Fitting a minibinder to Gb from Venturia

How does a small helical protein grip a surface where exposed aromatic rings sit among glutamines, charged groups and glycine-containing loops? Rings favor close nonpolar company, while polar groups that lose their water need hydrogen bonds in return. This site on Gb, a protein from Venturia, poses both problems to a 94-residue minibinder.

Target sequence: MSIQEKYDDAYKNAKNLKGGDQQDQLDFYGWAKVASGADFAEAKRPGGFDFQGKYKYGAWEKVVMAGLSKERAQEEYVKRFEELKNKHGLKA

Starting binder: SLEGMSLSEQFVVFLRESLRRIREEAEERASRRARREVARLLRRAERVLRQAERLVRRHKRRGRRSFNEDFSRRLNRKGLEMKRLIEEIRRLLQ

Predicted starting complex, target first:
Amino acid sequence: MSIQEKYDDAYKNAKNLKGGDQQDQLDFYGWAKVASGADFAEAKRPGGFDFQGKYKYGAWEKVVMAGLSKERAQEEYVKRFEELKNKHGLKA
Amino acid sequence: SLEGMSLSEQFVVFLRESLRRIREEAEERASRRARREVARLLRRAERVLRQAERLVRRHKRRGRRSFNEDFSRRLNRKGLEMKRLIEEIRRLLQ
Repeated sequence: MSIQEKYDDAYKNAKNLKGGDQQDQLDFYGWAKVASGADFAEAKRPGGFDFQGKYKYGAWEKVVMAGLSKERAQEEYVKRFEELKNKHGLKA
Repeated sequence: SLEGMSLSEQFVVFLRESLRRIREEAEERASRRARREVARLLRRAERVLRQAERLVRRHKRRGRRSFNEDFSRRLNRKGLEMKRLIEEIRRLLQ
């Protein structure tokens, strides 16, 4: 399978992971924003009272600032998905 | 900011500090005419803080083994309501 095909599968199934914490969710979010080709220059900076926006923006920024390409972000997403699937299992 | 705290716990600390600050501003600046309405809004803000605290406690009891977008959305709504209440209080303090 191509990395794009592996990523599409992981992305579709991430909600079915039996385990993972809030940081895993944010890491997936940041990788997915870059993996989808979203433009960080167009990202809206959230206010301090916007819980979801605050941490999602930070997660996306982290991946951008690390310089990850679209393909590299897909690889990181798939790697973490497989780790969590192996550790916790996947729902039917 | 606080070591060992989850992101949601850190957010609740932020909400608590925001409430403390606006309460201090109100004590210092509220006109006699505004005091009743400001007090009402402060009581609503306190209820919002308690609701956010309960959400975090319930989430913590469930553990951290599953994704929970519903929790994040609910906590986010409490944050936005706190923002609206603080802004309304500040408008009354002008």

The structures here are computed, and each outcome reflects a prediction rather than a measured affinity.

At the start, the target's loop residue Phe49 is surrounded by binder Phe11, Phe14, Leu15 and Ser18 from helix 1 and Met82, Lys83 and Ile86 from helix 3. Target Phe51 meets binder Ser8, Phe11, Leu75 and Asn76. Substitutions always refer to the binder. Each round is compared with the working design, the best so far, and its substitutions are kept only if it improves on that design.

Round 1. What does S8Y/F11H/F14L/I86W do?

Result: Predicted affinity falls sharply, and no reliable pose emerges. Binder Phe11, Phe14 and Ile86 all lay against target Phe49, and Ser8 against target Phe51. A more polar ring at 11, a lost ring at 14 and extra bulk at 8 and 86 could each spoil that fit.

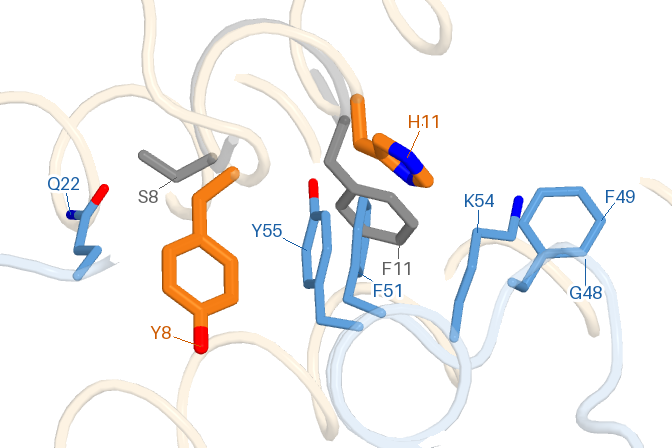
F11H and S8Y near target Phe49, Phe51 and Tyr55, with old side chains gray, new ones orange and target residues blue. Here and below, any dashes link polar atoms that lie close in one sampled model; a bond that most other predictions lack is treated as absent in the text.

Round 2. How does R64Q/R65Q/R73H fare?

Result: It is predicted to be neutral. Binder positions 64 and 73 only graze the target before and after. Binder Gln65 keeps the backbone hydrogen bond to target Gly20, though not the one to Gly19. These arginine side chains appear dispensable.

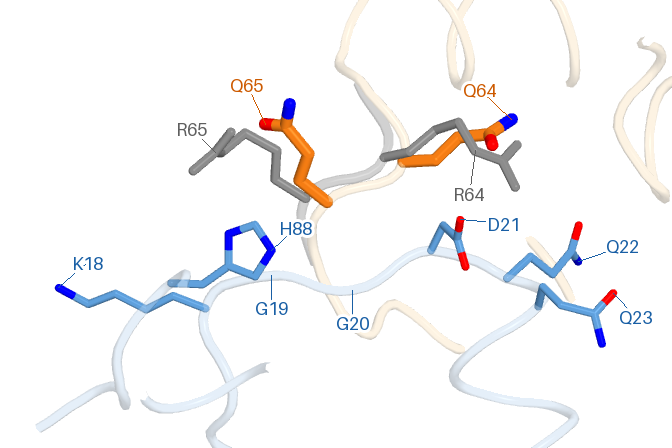
R65Q and R64Q beside target Gly19, Gly20 and Asp21.

Round 3. What follows from F11M/F14R/L75Y/G79A?

Result: The set is predicted to be severely damaging, leaving no dependable pose. Helix 1 gives up its rings against target Phe49, one for a charged group. On helix 3, larger side chains replace Leu75, which met target Phe51, and Gly79, which skirted target Phe49. Lost packing and crowding are both plausible.

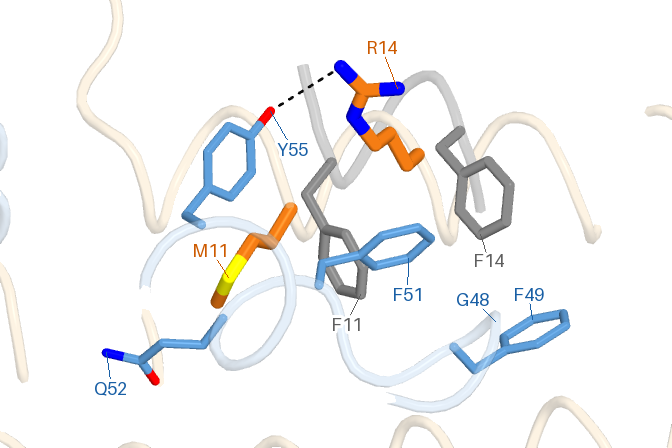
F11M and F14R near target Gly48, Phe49 and Phe51.

Round 4. What is the effect of F11A/E69I/N76F?

Result: It is expected to reduce affinity, and the pose is uncertain. Alanine cannot span target Phe49 and Phe51 as binder Phe11 did. Phenylalanine at 76 lacks the amide with which asparagine bonded to the backbone of target Phe51 and Gln52. Binder Glu69 was peripheral, so probably matters less.

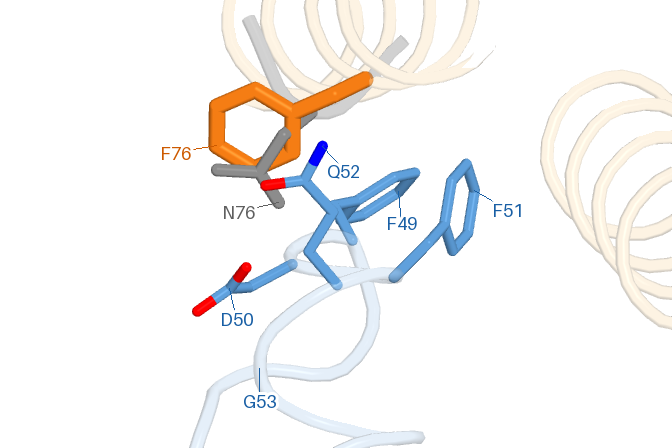
N76F beside target Asp50, Phe51 and Gln52.

Round 5. What happens with S8Y/F11L/E69M/M82Q?

Result: The variant is predicted to bind far more weakly, with no trustworthy pose. Leucine keeps binder position 11 nonpolar but loses the flat aromatic face. Glutamine replaces a methionine that lay against target Phe49, and tyrosine again enlarges position 8. The blame cannot be divided.

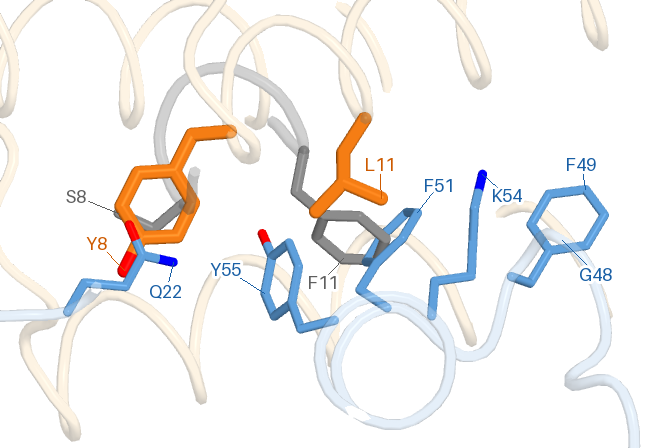
F11L and S8Y near target Phe49, Phe51 and Tyr55.

Round 6. How does the interface respond to S72G/R73K/K83R?

Result: These substitutions are predicted to be tolerated, without gain. Binder position 72 goes from resting on target Gln52 to brushing it, and 73 stays marginal. Binder Arg83 meets target Phe49 as lysine did, probably because both have a nonpolar stem.

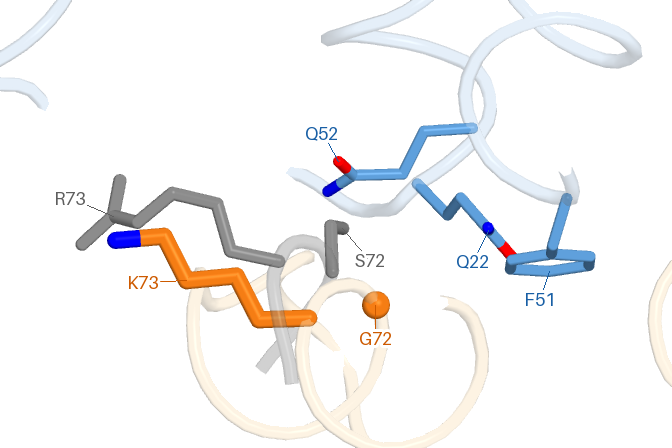
S72G and R73K near target Phe51 and Gln52.

Round 7. What does Q10H/F67W bring?

Result: Predicted affinity is essentially unchanged. In the binder's loop, Phe67 touched target Ala14, Leu17, Gln25 and Phe28. Tryptophan instead lies against target Gln22, Gln25 and Phe51, hydrogen bonding to Gln25. Binder His10 and Ser72 gain bonds to target Tyr55 and Gln52, respectively, while binder Arg65 loses its bond to target Gly20. Gains and losses may cancel.

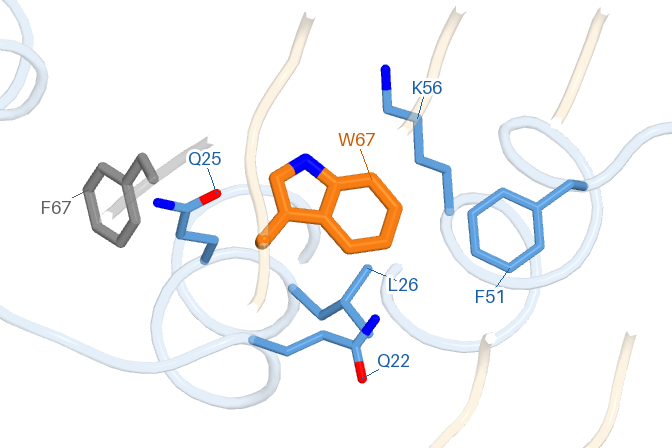
F67W near target Gln22, Gln25 and Phe51, with the old binder overlaid on the new pose.

Round 8. How does F11L/S18E/N68D/K83R turn out?

Result: It is predicted to be deleterious, and the pose is unresolved. K83R was tolerated earlier, and binder Asn68 hardly reached the target. Suspicion therefore falls on losing the Phe11 ring, or on placing a carboxylate where binder Ser18 met target Phe49.

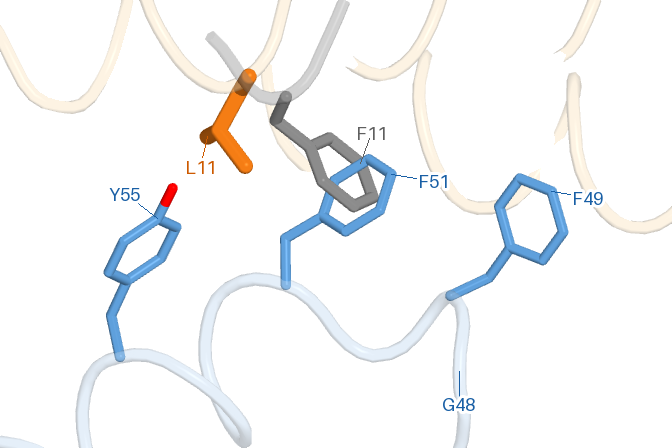
F11L near target Phe49, Phe51 and Tyr55.

Round 9. What comes of N68H/L75W/N76E/I86L?

Result: A steep fall in affinity is predicted, with no credible pose. Tryptophan may be too large where binder Leu75 met target Phe51. Glutamate cannot donate hydrogen bonds as binder Asn76 could, and brings negative charge near target Asp50. Leucine also reshapes the contact with target Phe49.

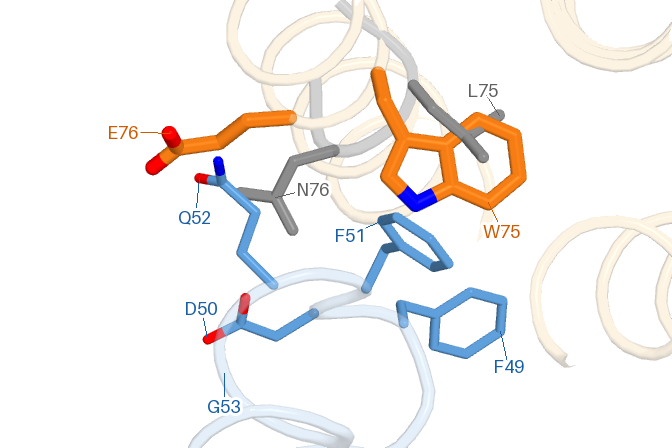
N76E and L75W near target Asp50, Phe51 and Gln52, with the variant overlaid on the earlier pose.

Round 10. What does L7M/F67L/F71A change?

Result: It is predicted to be neutral, although the pose shifts. Binder Met7 reaches target Lys54 as well as Tyr55. Binder Leu67 trades the old ring's contacts for target Phe51 and a backbone hydrogen bond to target Gln22, while Ala71 makes no lasting contact. This edge of the interface seems adaptable.

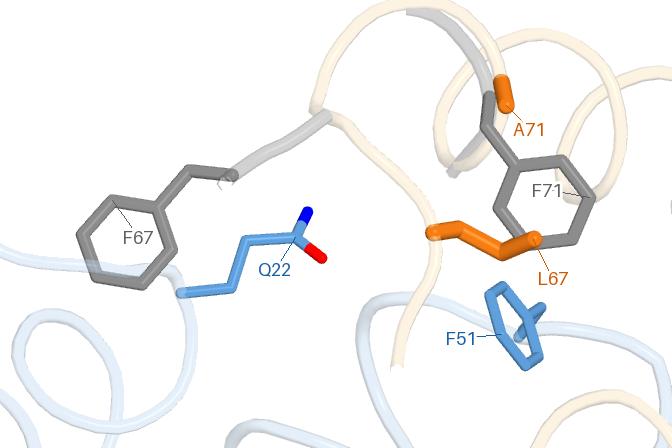
F67L and F71A near target Gln22 and Phe51, with the old binder overlaid on the new pose.

Round 11. What about R65Y/S72R/R73E/K83L?

Result: It is expected to reduce affinity greatly, and no pose is convincing. Arginine may crowd target Gln52, where binder Ser72 sat. Binder position 65 bonded through its backbone, 73 was marginal and leucine could still suit target Phe49, so the old contacts explain little else.

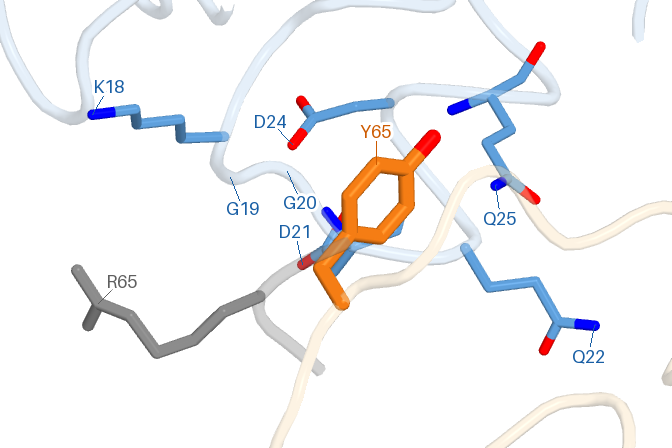
R65Y near target Gly19, Gly20 and Asp21, with the variant overlaid on the earlier pose.

Round 12. How does Q10F/F14E compare?

Result: Weaker binding is predicted, with an unreliable pose. Binder Gln10 only skimmed target Tyr55, whereas Phe14 covered target Gly48 and Phe49. Putting a charge on that nonpolar patch is the likelier cause.

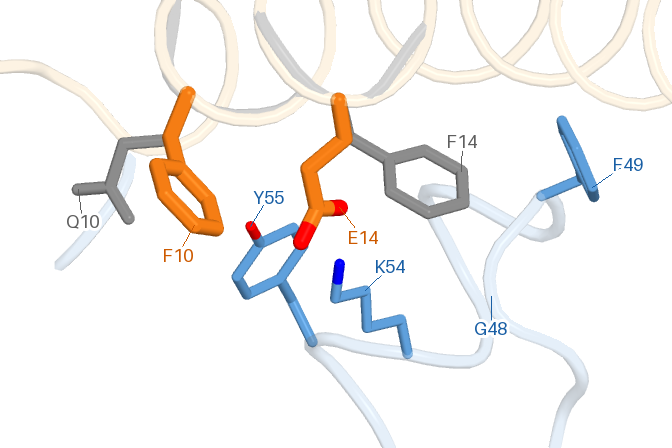
F14E and Q10F near target Gly48, Phe49 and Tyr55, with the variant overlaid on the earlier pose.

Round 13. What does L7P/R65T do?

Result: Predicted affinity rises substantially, and this becomes the working design. Binder Leu7 met only target Tyr55, but proline nestles against Gln22, Leu26 and Tyr55. Binder Ser8 now hydrogen bonds to target Gln22, and binder Phe11 reaches target Tyr55. Binder Thr65 gives up the old backbone bonds. Compact, rigid proline may seat the start of helix 1 more closely, though neither substitution is tested alone.

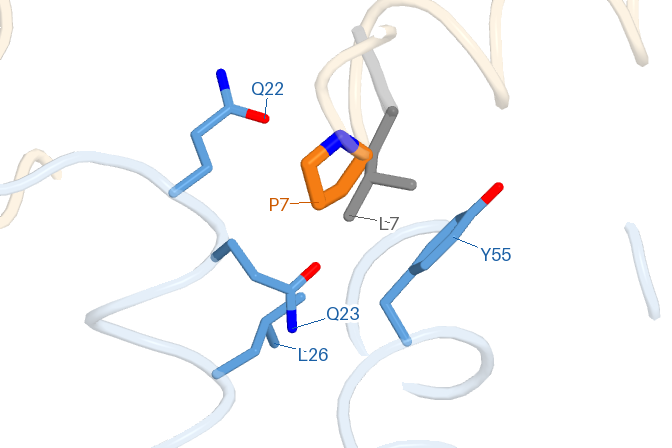
L7P beside target Gln22, Leu26 and Tyr55.

Round 14. What follows from P7K/F14H/F67M/G79F?

Result: The combination is predicted to be strongly deleterious, with no settled pose. Flexible, charged lysine replaces the proline against target Leu26 and Tyr55, and methionine replaces a ring on target Gln25. Beside target Phe49, binder position 14 becomes more polar and 79 much bulkier. Any could contribute.

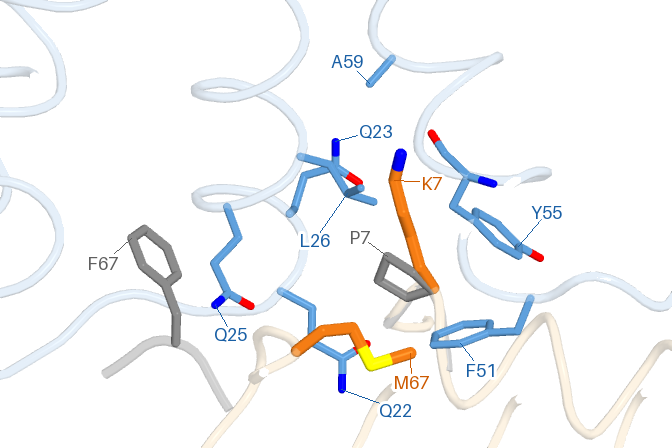
P7K and F67M near target Gln25, Leu26 and Tyr55, with the variant overlaid on the earlier pose.

Round 15. What is the effect of F67W/N76T/K83E?

Result: It is predicted to be advantageous, and all three are carried forward. Binder Phe67 had come to rest on just target Gln25, whereas tryptophan spreads across Gln22, Gln25, Leu26, Phe51, Gln52, Tyr55 and Lys56. Binder Thr76 keeps the bond to target Gln52's backbone, loses that to Phe51 and meets Asp50. Binder Glu83 still lies on target Phe49, and Glu69 gains a bond to target Gln52. F67W brought no gain in round 7, so any benefit from it may depend on the accompanying substitutions.

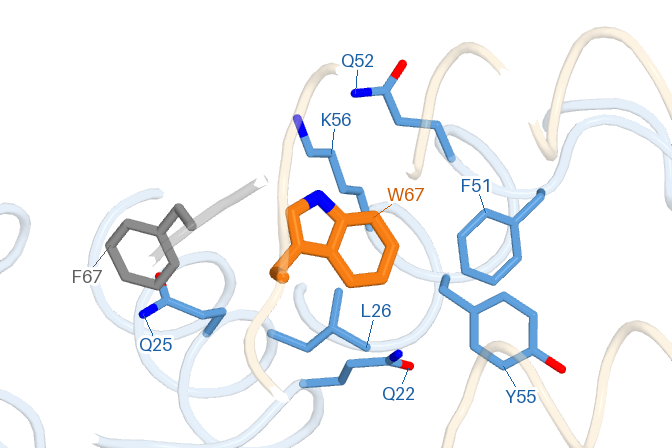
F67W among target Gln22, Leu26, Phe51 and Tyr55, with the old binder overlaid on the new pose.

Round 16. How does T76L/G79P fare?

Result: Predicted affinity falls heavily, and the pose is undetermined. Leucine lacks the hydroxyl that lets binder Thr76 bond to target Gln52's backbone. Unlike proline near a helix's start, proline in the middle of helix 3 probably distorts it, here beside target Phe49.

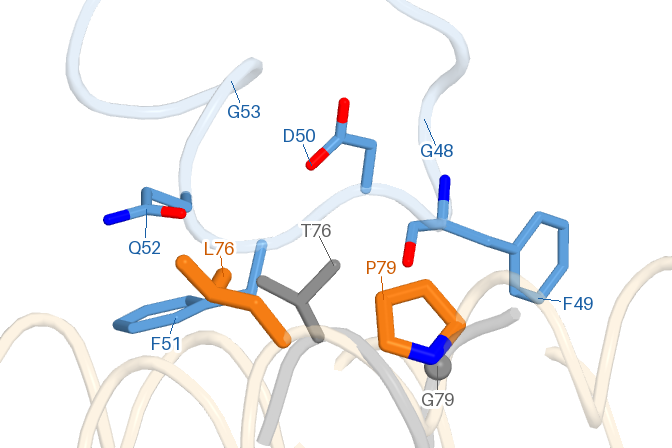
T76L and G79P near target Phe49, Asp50 and Gln52, with the variant overlaid on the earlier pose.

Round 17. What happens with S66G/N68D/S72V/E87N?

Result: It is expected to enhance affinity, and the set is kept. Binder Val72 touches target Phe51 and Gln52 as serine did, perhaps with a better nonpolar fit. Binder Gly66 remains peripheral, positions 68 and 87 make no stable contact, and Glu69 loses its bond to target Gln52. The contacts do not clearly explain the gain.

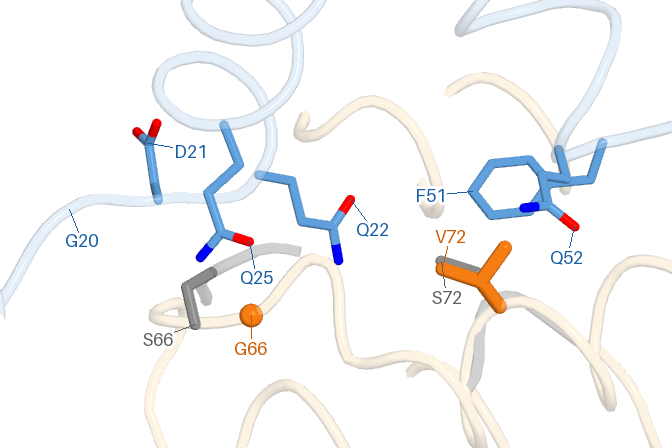
S66G and S72V near target Gln22, Gln25, Phe51 and Gln52.

The best design overall combines rounds 13, 15 and 17. Its interface is modelled with confidence, and it is predicted to bind far more tightly than the start.

Final binder: SLEGMSPSEQFVVFLRESLRRIREEAEERASRRARREVARLLRRAERVLRQAERLVRRHKRRGRTGWDEDFVRRLTRKGLEMERLINEIRRLLQ

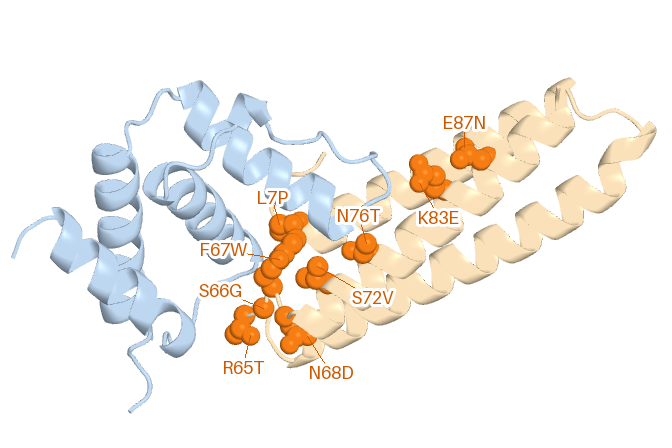
The final complex, with the target pale blue, the binder pale orange and side chains that differ from the start as orange spheres.

What does this target want? The predictions favor a largely nonpolar cradle for target Phe49 and Phe51, built from binder Phe11, Phe14, Leu15, Leu75, Met82 and Ile86, with small residues at 8, 18 and 79. Every variant replacing Phe11 or Phe14 fares worse, though always alongside other substitutions. Binder position 83 accepts long side chains of either charge.

Around target Gln22, Leu26 and Tyr55, the predictions favor compact Pro7, hydrogen-bonding Ser8 and broad Trp67 on the binder. Beside target Gln52, they favor a modest side chain such as valine at 72 and a small hydrogen-bond donor, threonine or asparagine, at 76. They weigh against bulk at 8, 72, 75, 76 or 79, charge at 14 or 18, and proline within helix 3.